Substitutions in a minibinder against a Coriobacteriales PHP domain protein

The target is a polymerase/histidinol phosphatase (PHP) N-terminal domain-containing protein from Coriobacteriales, possibly a single domain of it. Its sequence is: MAMEYGSPAGTLDLHMHSVYSDGSETVEGLIAAAQGMRLAGIAVTDHDCLRQLSSIRAAARGAAVPVLAGVEVSAMDPATGHKLHVLAYGLEATPAGDGPLERMVDATLFARTQLSLWQAWTIMRAGETFDGRELSLDEAIGVGSRSTGFYRQHLMEAFSHLPNADERHQACVKRLFKGGGIADRTVDYPAAEDAVRAIREQGGVAVLAHPGQMDSWAAVPGLVRAGLQGIEVHHPDHSLADVERARRVAAEYGLFATGGSDYHGTFGKPKAVGCRYIGADEAGERVSRLFEDEVRLS

The site is a largely helical surface bordered by loops. The starting binder has 71 residues: SKKLKRYIRSLIKAFKQLEKDVKYVAKKKKLSKEIKDLFKKIKKRIKKIYKHPEEIDEVFDLIMELYSMLY

The two are predicted to dock like this:
């Protein structure tokens, strides 16, 4: 979708990642990009942590574009073994940092960080190089120094020095981290229904992320019973059929609709803030209320 | 061997974050004896990985176990 001066009026990009997790862009940079695209609002939804929410809200004060501070929670469907993500909005960290969602995501984030360190160690120990260059753990930690965790994206940036979309970069990721490669190991994620419950117990609004990307469709009835409230309809990895299916699922279960770019900057596929979005009319009153409530949380 | 020592030095530096994580949790709740004992065991192992680099994978496994218990 080509944009001459930005996105159509009243459009929202409710899914993106900053330096606080596995994206390359600062919150200020995301806001500037959203302003340049003339978006009506955005949400910054970094992985598996609530500690950055106050900083995101602080960066957004006085910004020309309204900003939601949210979280993308990593989870899994025990029935299929498939990963899935649950977006959470309207969250507030507890004063003690020990709410039910906070405990869940802190465990995931710490496990993620240790896994990434182990992967770096394994790559270094194996003598792997990229263009004759060894992986530097110190450099990788520096790349991720603004993050709440330590992600494969930080490690690979320090290893390849190439954009994520580069073919040689991607071939290296596949060889080392997938298909039985030396660094092919994953985190044990919480059950998706428990994640939805934890979001709701902490006062948040739970939205199933990109069900077409992760084949999460079968989980929907159980997630609804656990308190799921919305579904991401528009996403770069949704085909037209996925969009239509997500709309039917939203109607069937009374879920509100969202949309977003899943932008990660240079750590993701080449795309822009606002490359996928949802119009305010389709998003409806529930999303309008999220932005209203965010003013109070700020 | 010189490469290995350099890698281990960087790894030990990174493991200092573990102490920060445990202190963060300890400010929020009382840690069980089991958690405290495991943490002490991990710290002892980290101090000796220059001599016993073959134990580094086990150190990572113990750290992962500790984190599963902290939360």
């Amino acid at each position: 979708m080509a944009m001459e001066y930005g996105s159509p009026a009243g459009t929202l990009d409710l899914h993106m990642h900053s330096v606080y997790s596995d994206g390359s862009e600062t919150v200020e940079g995301l806001i500037a990009a959203a302003q340049g695209m003339r978006l009506a609002g955005i949400a910054v939804t970094d992985h598996d942590c609530l500690r950055q929410l106050s900083s995101i809200r602080a960066a957004a004060r006085g910004a020309a574009v309204p900003v939601l501070a949210g979280v993308e929670v990593s989870a899994m469907d025990p029935a299929t073994g498939h990963k899935l993500h649950v977006l959470a909005y309207g969250l507030e960290a507890t004063p003690a940092g020990d709410g039910p969602l906070e405990r869940m995501v802190d465990a995931t984030l710490f496990a993620r960080t240790q896994l990434s360190l182990w992967q770096a160690w394994t790559i270094m120990r194996a003598g792997e190089t990229f263009d004759g260059r060894e992986l530097s753990l110190d450099e990788a930690i520096g790349v991720g120094s603004r993050s709440t965790g330590f992600y494969r994206q930080h490690l690979m940036e320090a290893f390849s020095h190439l954009p994520n979309a580069d073919e040689r970069h991607q071939a290296c990721v596949k060889r080392l981290f997938k298909g039985g490669g030396i660094a092919d190991r994953t985190v044990d994620y919480p059950a998706a229904e428990d994640a939805v419950r934890a979001i709701r117990e902490q006062g948040g609004v739970a939205v199933l992320a990109h069900p077409g990307q992760m084949d999460s469709w079968a989980a929907v009835p159980g997630l609804v019973r656990a308190g799921l409230q919305g579904i991401e309809v528009h996403h770069p990895d949704h085909s037209l059929a996925d969009v239509e299916r997500a709309r039917r699922v939203a109607a069937e279960y009374g879920l509100f609709a969202t949309g977003g770019s899943d932008y990660h900057g240079t750590f993701g596929k080449p795309k822009a803030v606002g490359c996928r979005y949802i119009g305010a009319d389709e998003a409806g009153e529930r999303v309008s209320r999220l932005f209203e409530d965010e003013v109070r949380l700020s | 061997s010189k490469k290995l020592k350099r890698y281990i030095r960087s790894l030990i530096k990174a493991f200092k974050q573990l102490e920060k994580d445990v202190k963060y949790v300890a400010k929020k709740k009382k840690l069980s004896k089991e958690i405290k004992d495991l943490f002490k065991k991990i710290k002892k192992r980290i101090k000796k990985i220059y001599k016993h680099p073959e134990e580094i994978d086990e150190v990572f496994d113990l750290i992962m176990e500790l984190y599963s218990m902290l939360y």

Target residues F110, Q114, L117, W118, W121, M124 and R125 run along the site. Beside them lie L137 and I141, with acidic E134 and D138, while D106 and the loop around G97 mark the F110 end. The binder faces this surface with helices 1 and 3. All structures and outcomes here come from a structure prediction model, and nothing has been measured.

The first variant, I63G, scores about level with the starting design. Binder I63, in helix 3, rests against target Q114, whereas glycine has no side chain and keeps no stable contact. That contact appears to contribute little, and the starting design remains the current lead.

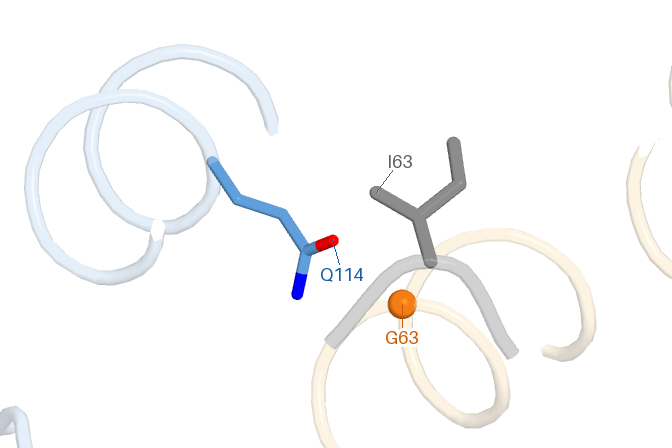
I63G beside target Q114, with the old side chain in gray, the new residue in orange and the target's residues in blue. Dashes in these pictures mark polar contacts in a single prediction; the text counts only contacts that most of the models share.

A14G, in helix 1, is predicted to impair binding. The alanine methyl group sits against target L117, and glycine only grazes Q114, L117 and I141. New contacts appear elsewhere, including a salt bridge from binder K13 to target D138, but do not make up the difference. The cost may come from lost hydrophobic contact, from glycine's tendency to destabilize a helix, or both. A14 stays.

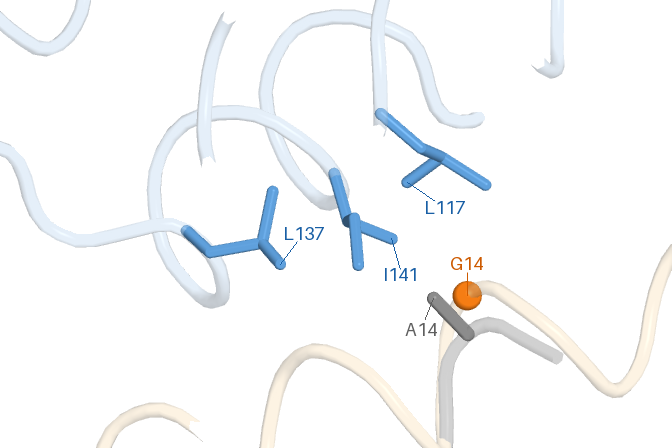
A14G with target L117, L137 and I141.

Y7D outperforms the starting design in silico. The tyrosine, in helix 1, lies against target W121 and M124, while the aspartate keeps only M124. Binder K3 exchanges its salt bridge with target E134 for a hydrogen bond to the M124 backbone, binder Y24 reaches target R51, and binder L4 eases away from W121. Removing the bulky ring may let the helix settle differently, though the contacts give no clear reason for the gain. The Y7D variant becomes the current lead.

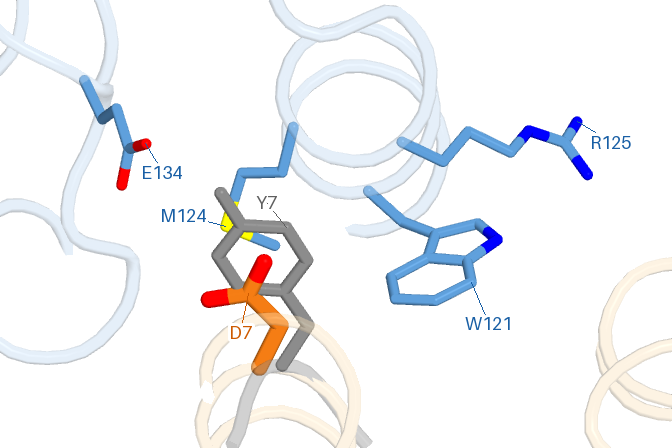
Y7D with target W121, M124, R125 and E134.

With L4V added, the design is less likely to bind, by the model. In the current lead, L4 near the start of helix 1 only brushes target W121, and the shorter valine has no lasting contact. Binder K3 moves from the target M124 backbone to that of L135 and pairs with E134, while binder R6 loses its own salt bridge to E134. Valine suits a helix less well than leucine, which could explain the rearrangement. L4 is retained.

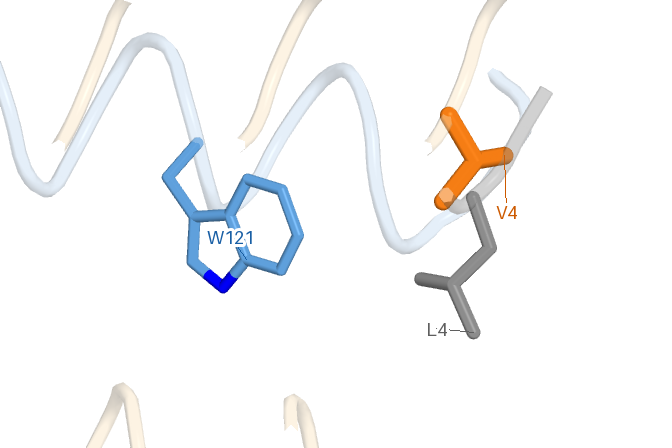
L4V beside target W121.

I56A, in helix 3, scores below the current lead. Both residues touch target W121, but alanine offers much less surface to the indole ring, a plausible source of the loss. Helix 1 also changes its contacts, with binder S10 leaving target L137 and binder R6 trading its E134 salt bridge for contact with D138. The substitution is dropped.

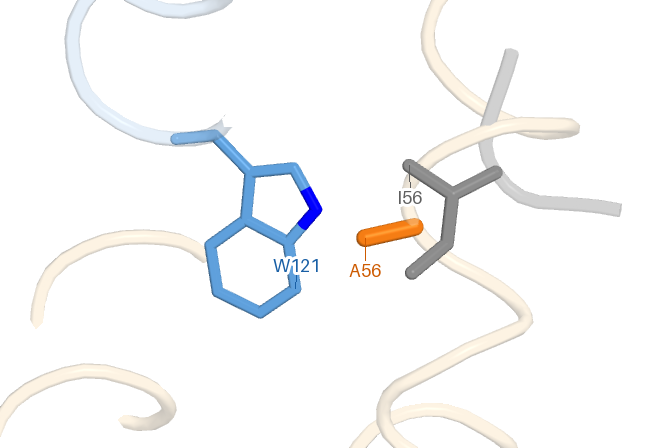
I56A beside target W121.

The L11I variant underperforms in silico. Either isomer at this helix 1 position meets target W121 and L137, and the contact that disappears is between binder I8 and W121. Branching closer to the backbone may disturb the fit around the tryptophan, even with size and hydrophobicity unchanged. The current lead keeps L11.

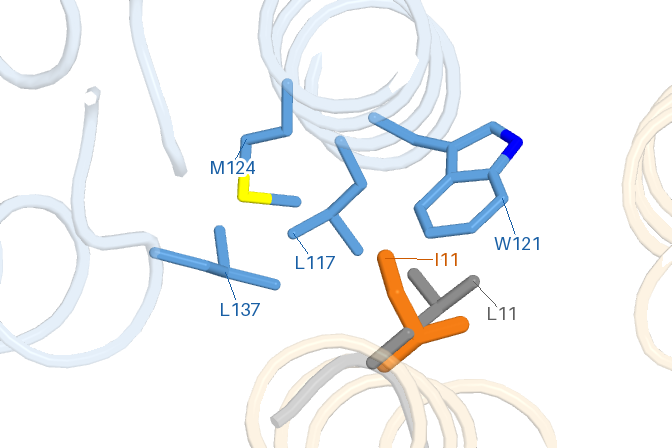
L11I among target L117, W121, M124 and L137.

K13H is predicted to impair binding. From helix 1, the lysine forms a salt bridge with target D138. Histidine is shorter and mostly uncharged at neutral pH, and it finds no steady partner, so the missing charge pair is the likely cause. Binder K3 also replaces R6 as the salt bridge partner of target E134 and lets go of the M124 backbone. K13 stays.

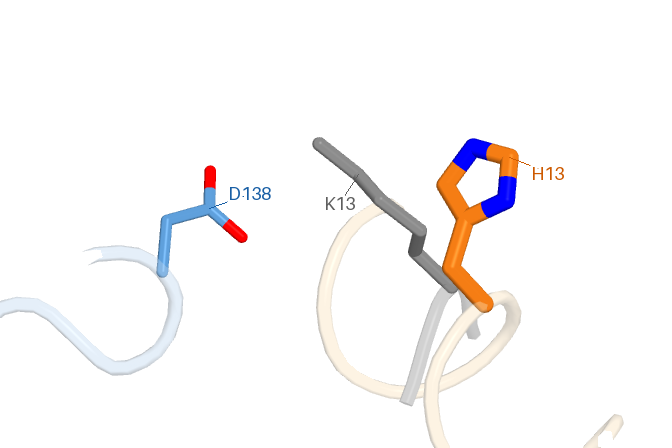
K13H beside target D138.

The charge reversal K3E scores below the current lead. At the start of helix 1, K3 donates a hydrogen bond to the target M124 backbone and lies along E134. Glutamate cannot donate that bond, is probably repelled by E134, and makes no persistent contact. Although binder D7 now touches target W121, the salt bridge from binder D57 to target R125 is lost, as is the contact of binder Y24 with target R51. The lysine is kept.

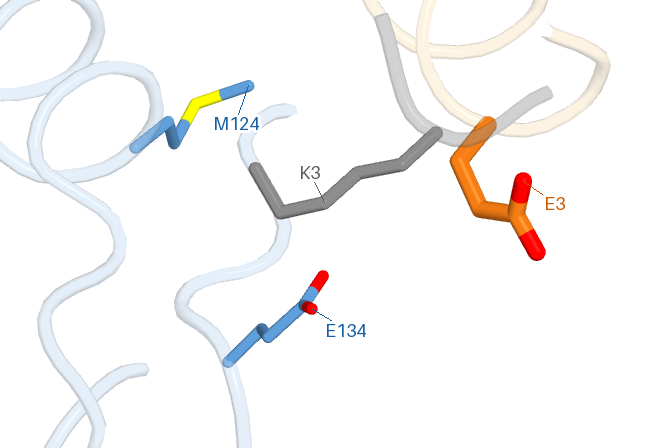
K3E with target M124 and E134.

K28L makes the design far less likely to bind, by the model. At the other end of helix 1, K28 lies against target A96 and G97, hydrogen bonds to the G97 backbone and forms a salt bridge with D106. Leucine can make neither polar interaction and touches only D98. Binder K3, R6 and Y24 lose contacts too, which suggests that this lysine helps position the whole helix. K28 remains.

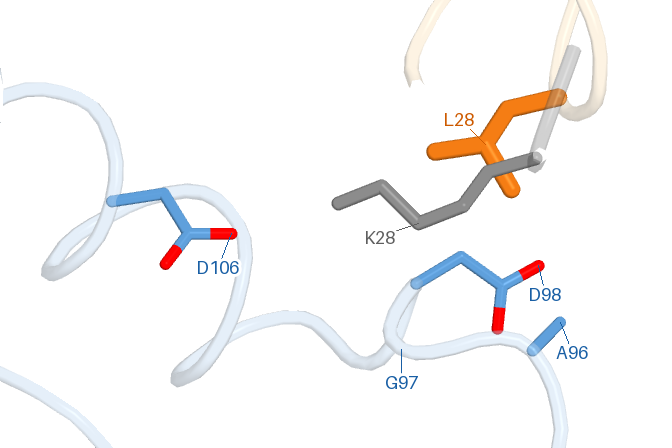
K28L with target A96, G97, D98 and D106.

I56Y is predicted to improve binding by a large margin. The isoleucine touches only target W121, whereas tyrosine keeps that contact, lies against R125 and hydrogen bonds to it. Binder D7 leaves target M124 for a salt bridge with R125, and binder R6 settles against M124 and S136, while K3 gives up its backbone hydrogen bond. Together with I56A, this suggests that the position rewards a large side chain that covers the tryptophan, especially one with a polar tip for the arginine. The gain is seen with D7 already present and may partly depend on it. Y7D/I56Y becomes the current lead.

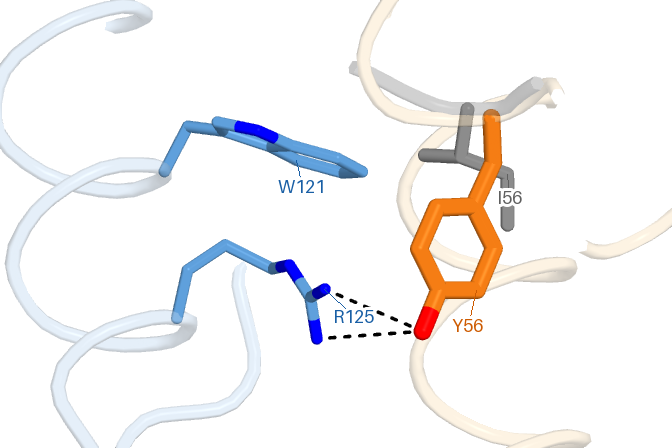
I56Y with target W121 and R125, the old binder laid onto the new pose.

Against this lead, R6Y underperforms in silico. The helix 1 arginine runs along target M124 and S136 and pairs with E134, while tyrosine holds no stable contact. The salt bridge from binder D7 to target R125 also goes, along with the hydrogen bonds from binder S10 to the target backbone at L137 and D138. A flexible, positive side chain seems to suit this acidic edge better than a neutral ring. R6 is retained.

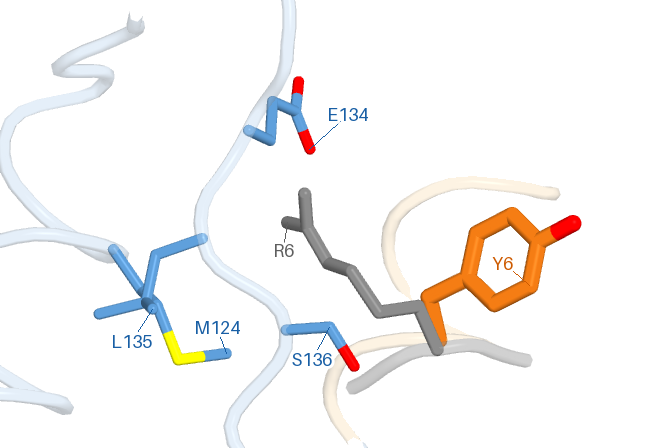
R6Y with target M124, E134, L135 and S136.

K20A leaves predicted binding essentially unchanged. This helix 1 lysine only skims target S145, and alanine has no steady contact. Unlike K3, K13 and K28, it has no hydrogen bond or salt bridge with the target to lose, which probably explains the tolerance. The current lead stands.

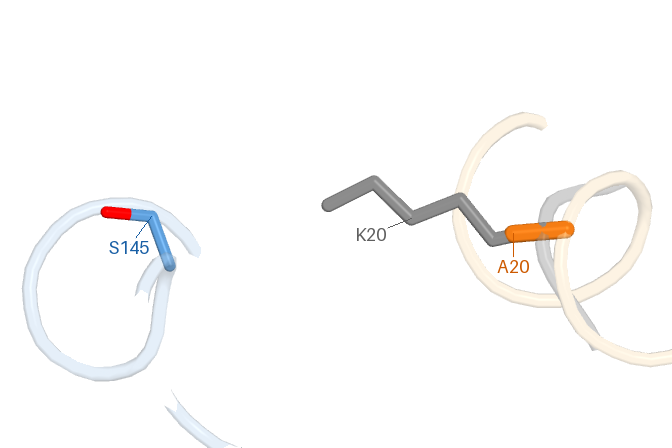
K20A beside target S145.

Y24I, also in helix 1, scores on a par with the current lead. Tyrosine touches target R51, D106 and F110 and hydrogen bonds to D106, while isoleucine keeps R51 and F110. Binder Q17 gains contact with target L117, and binder K20 bonds to the S147 backbone. Either the bond to D106 matters little or these gains offset it. The substitution is not carried forward.

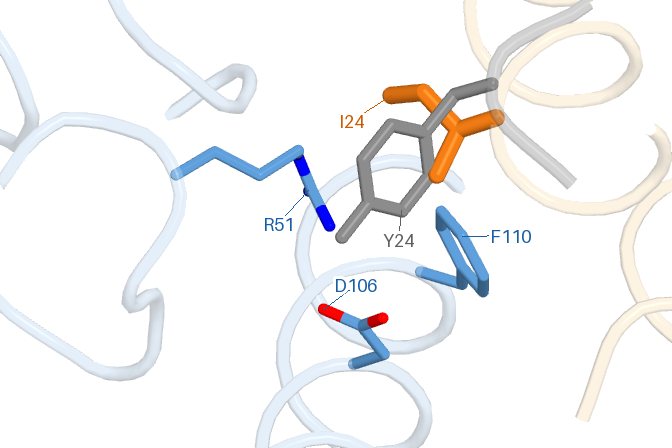
Y24I with target R51, D106 and F110.

S10R is predicted to impair binding. The small helix 1 serine fits against target M124 and L137 and hydrogen bonds to the backbone of L137 and D138. Arginine still touches M124 and L137, and adds S136 and a salt bridge with E134, but the backbone bonds vanish. Binder R6 also comes away from M124 and S136, and binder K13 loses its salt bridge with D138. The longer side chain appears to disrupt more than its new charge pair repays, so S10 stays.

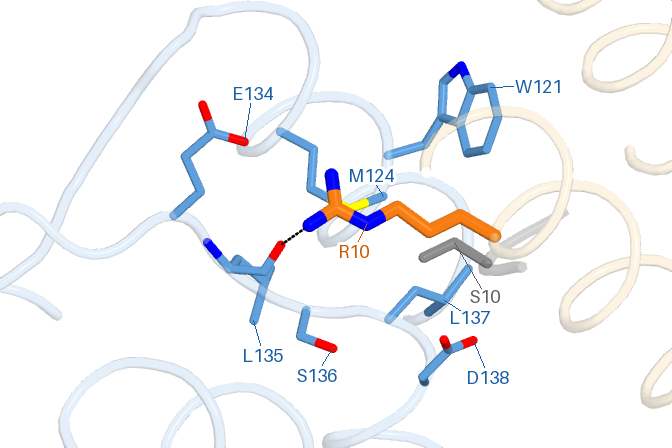
S10R with target M124, E134, S136, L137, D138 and their neighbors.

The best design overall is Y7D/I56Y, which scores far above the start and has a confidently predicted interface. Its sequence is: SKKLKRDIRSLIKAFKQLEKDVKYVAKKKKLSKEIKDLFKKIKKRIKKIYKHPEEYDEVFDLIMELYSMLY

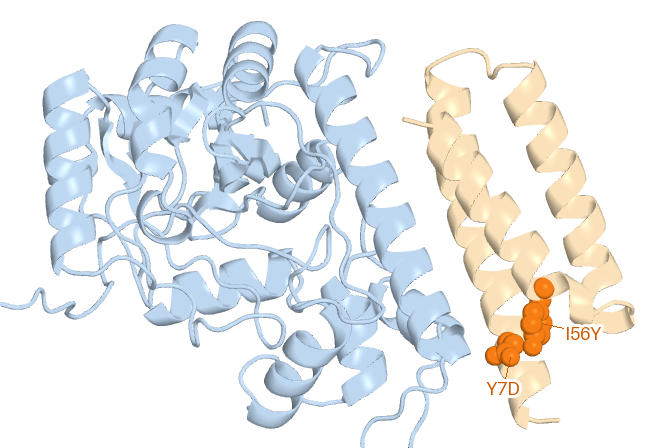
The whole final complex, with the target in pale blue, the binder in pale orange and the Y7D and I56Y side chains as orange spheres.

The predictions favor a binder that engages target W121 and R125 together. Tyrosine at binder position 56 contacts both and does much better than isoleucine, while alanine does worse. Aspartate is preferred to tyrosine at position 7, and in the final model it joins binder D57 in pairing with R125. Along helix 1, the model favors long, positive side chains where the target offers acids or backbone carbonyls: K3 and R6 near E134, K13 at D138, and especially K28 at D106 and G97. Between them it prefers a small hydrogen-bonding serine at 10, alanine at 14, and leucine at 4 and 11. Binder F60, M64, Y67, L70 and Y71 cover the target helix from A107 to W121 with aromatic and hydrophobic side chains, though no variant tests them.

Positions 20, 24 and 63 tolerate the substitutions tried. The predictions argue against replacing the engaged lysines or R6 with neutral or acidic residues, putting beta-branched residues at 4 or 11, using glycine at 14, shrinking position 56, or crowding position 10 with a long side chain.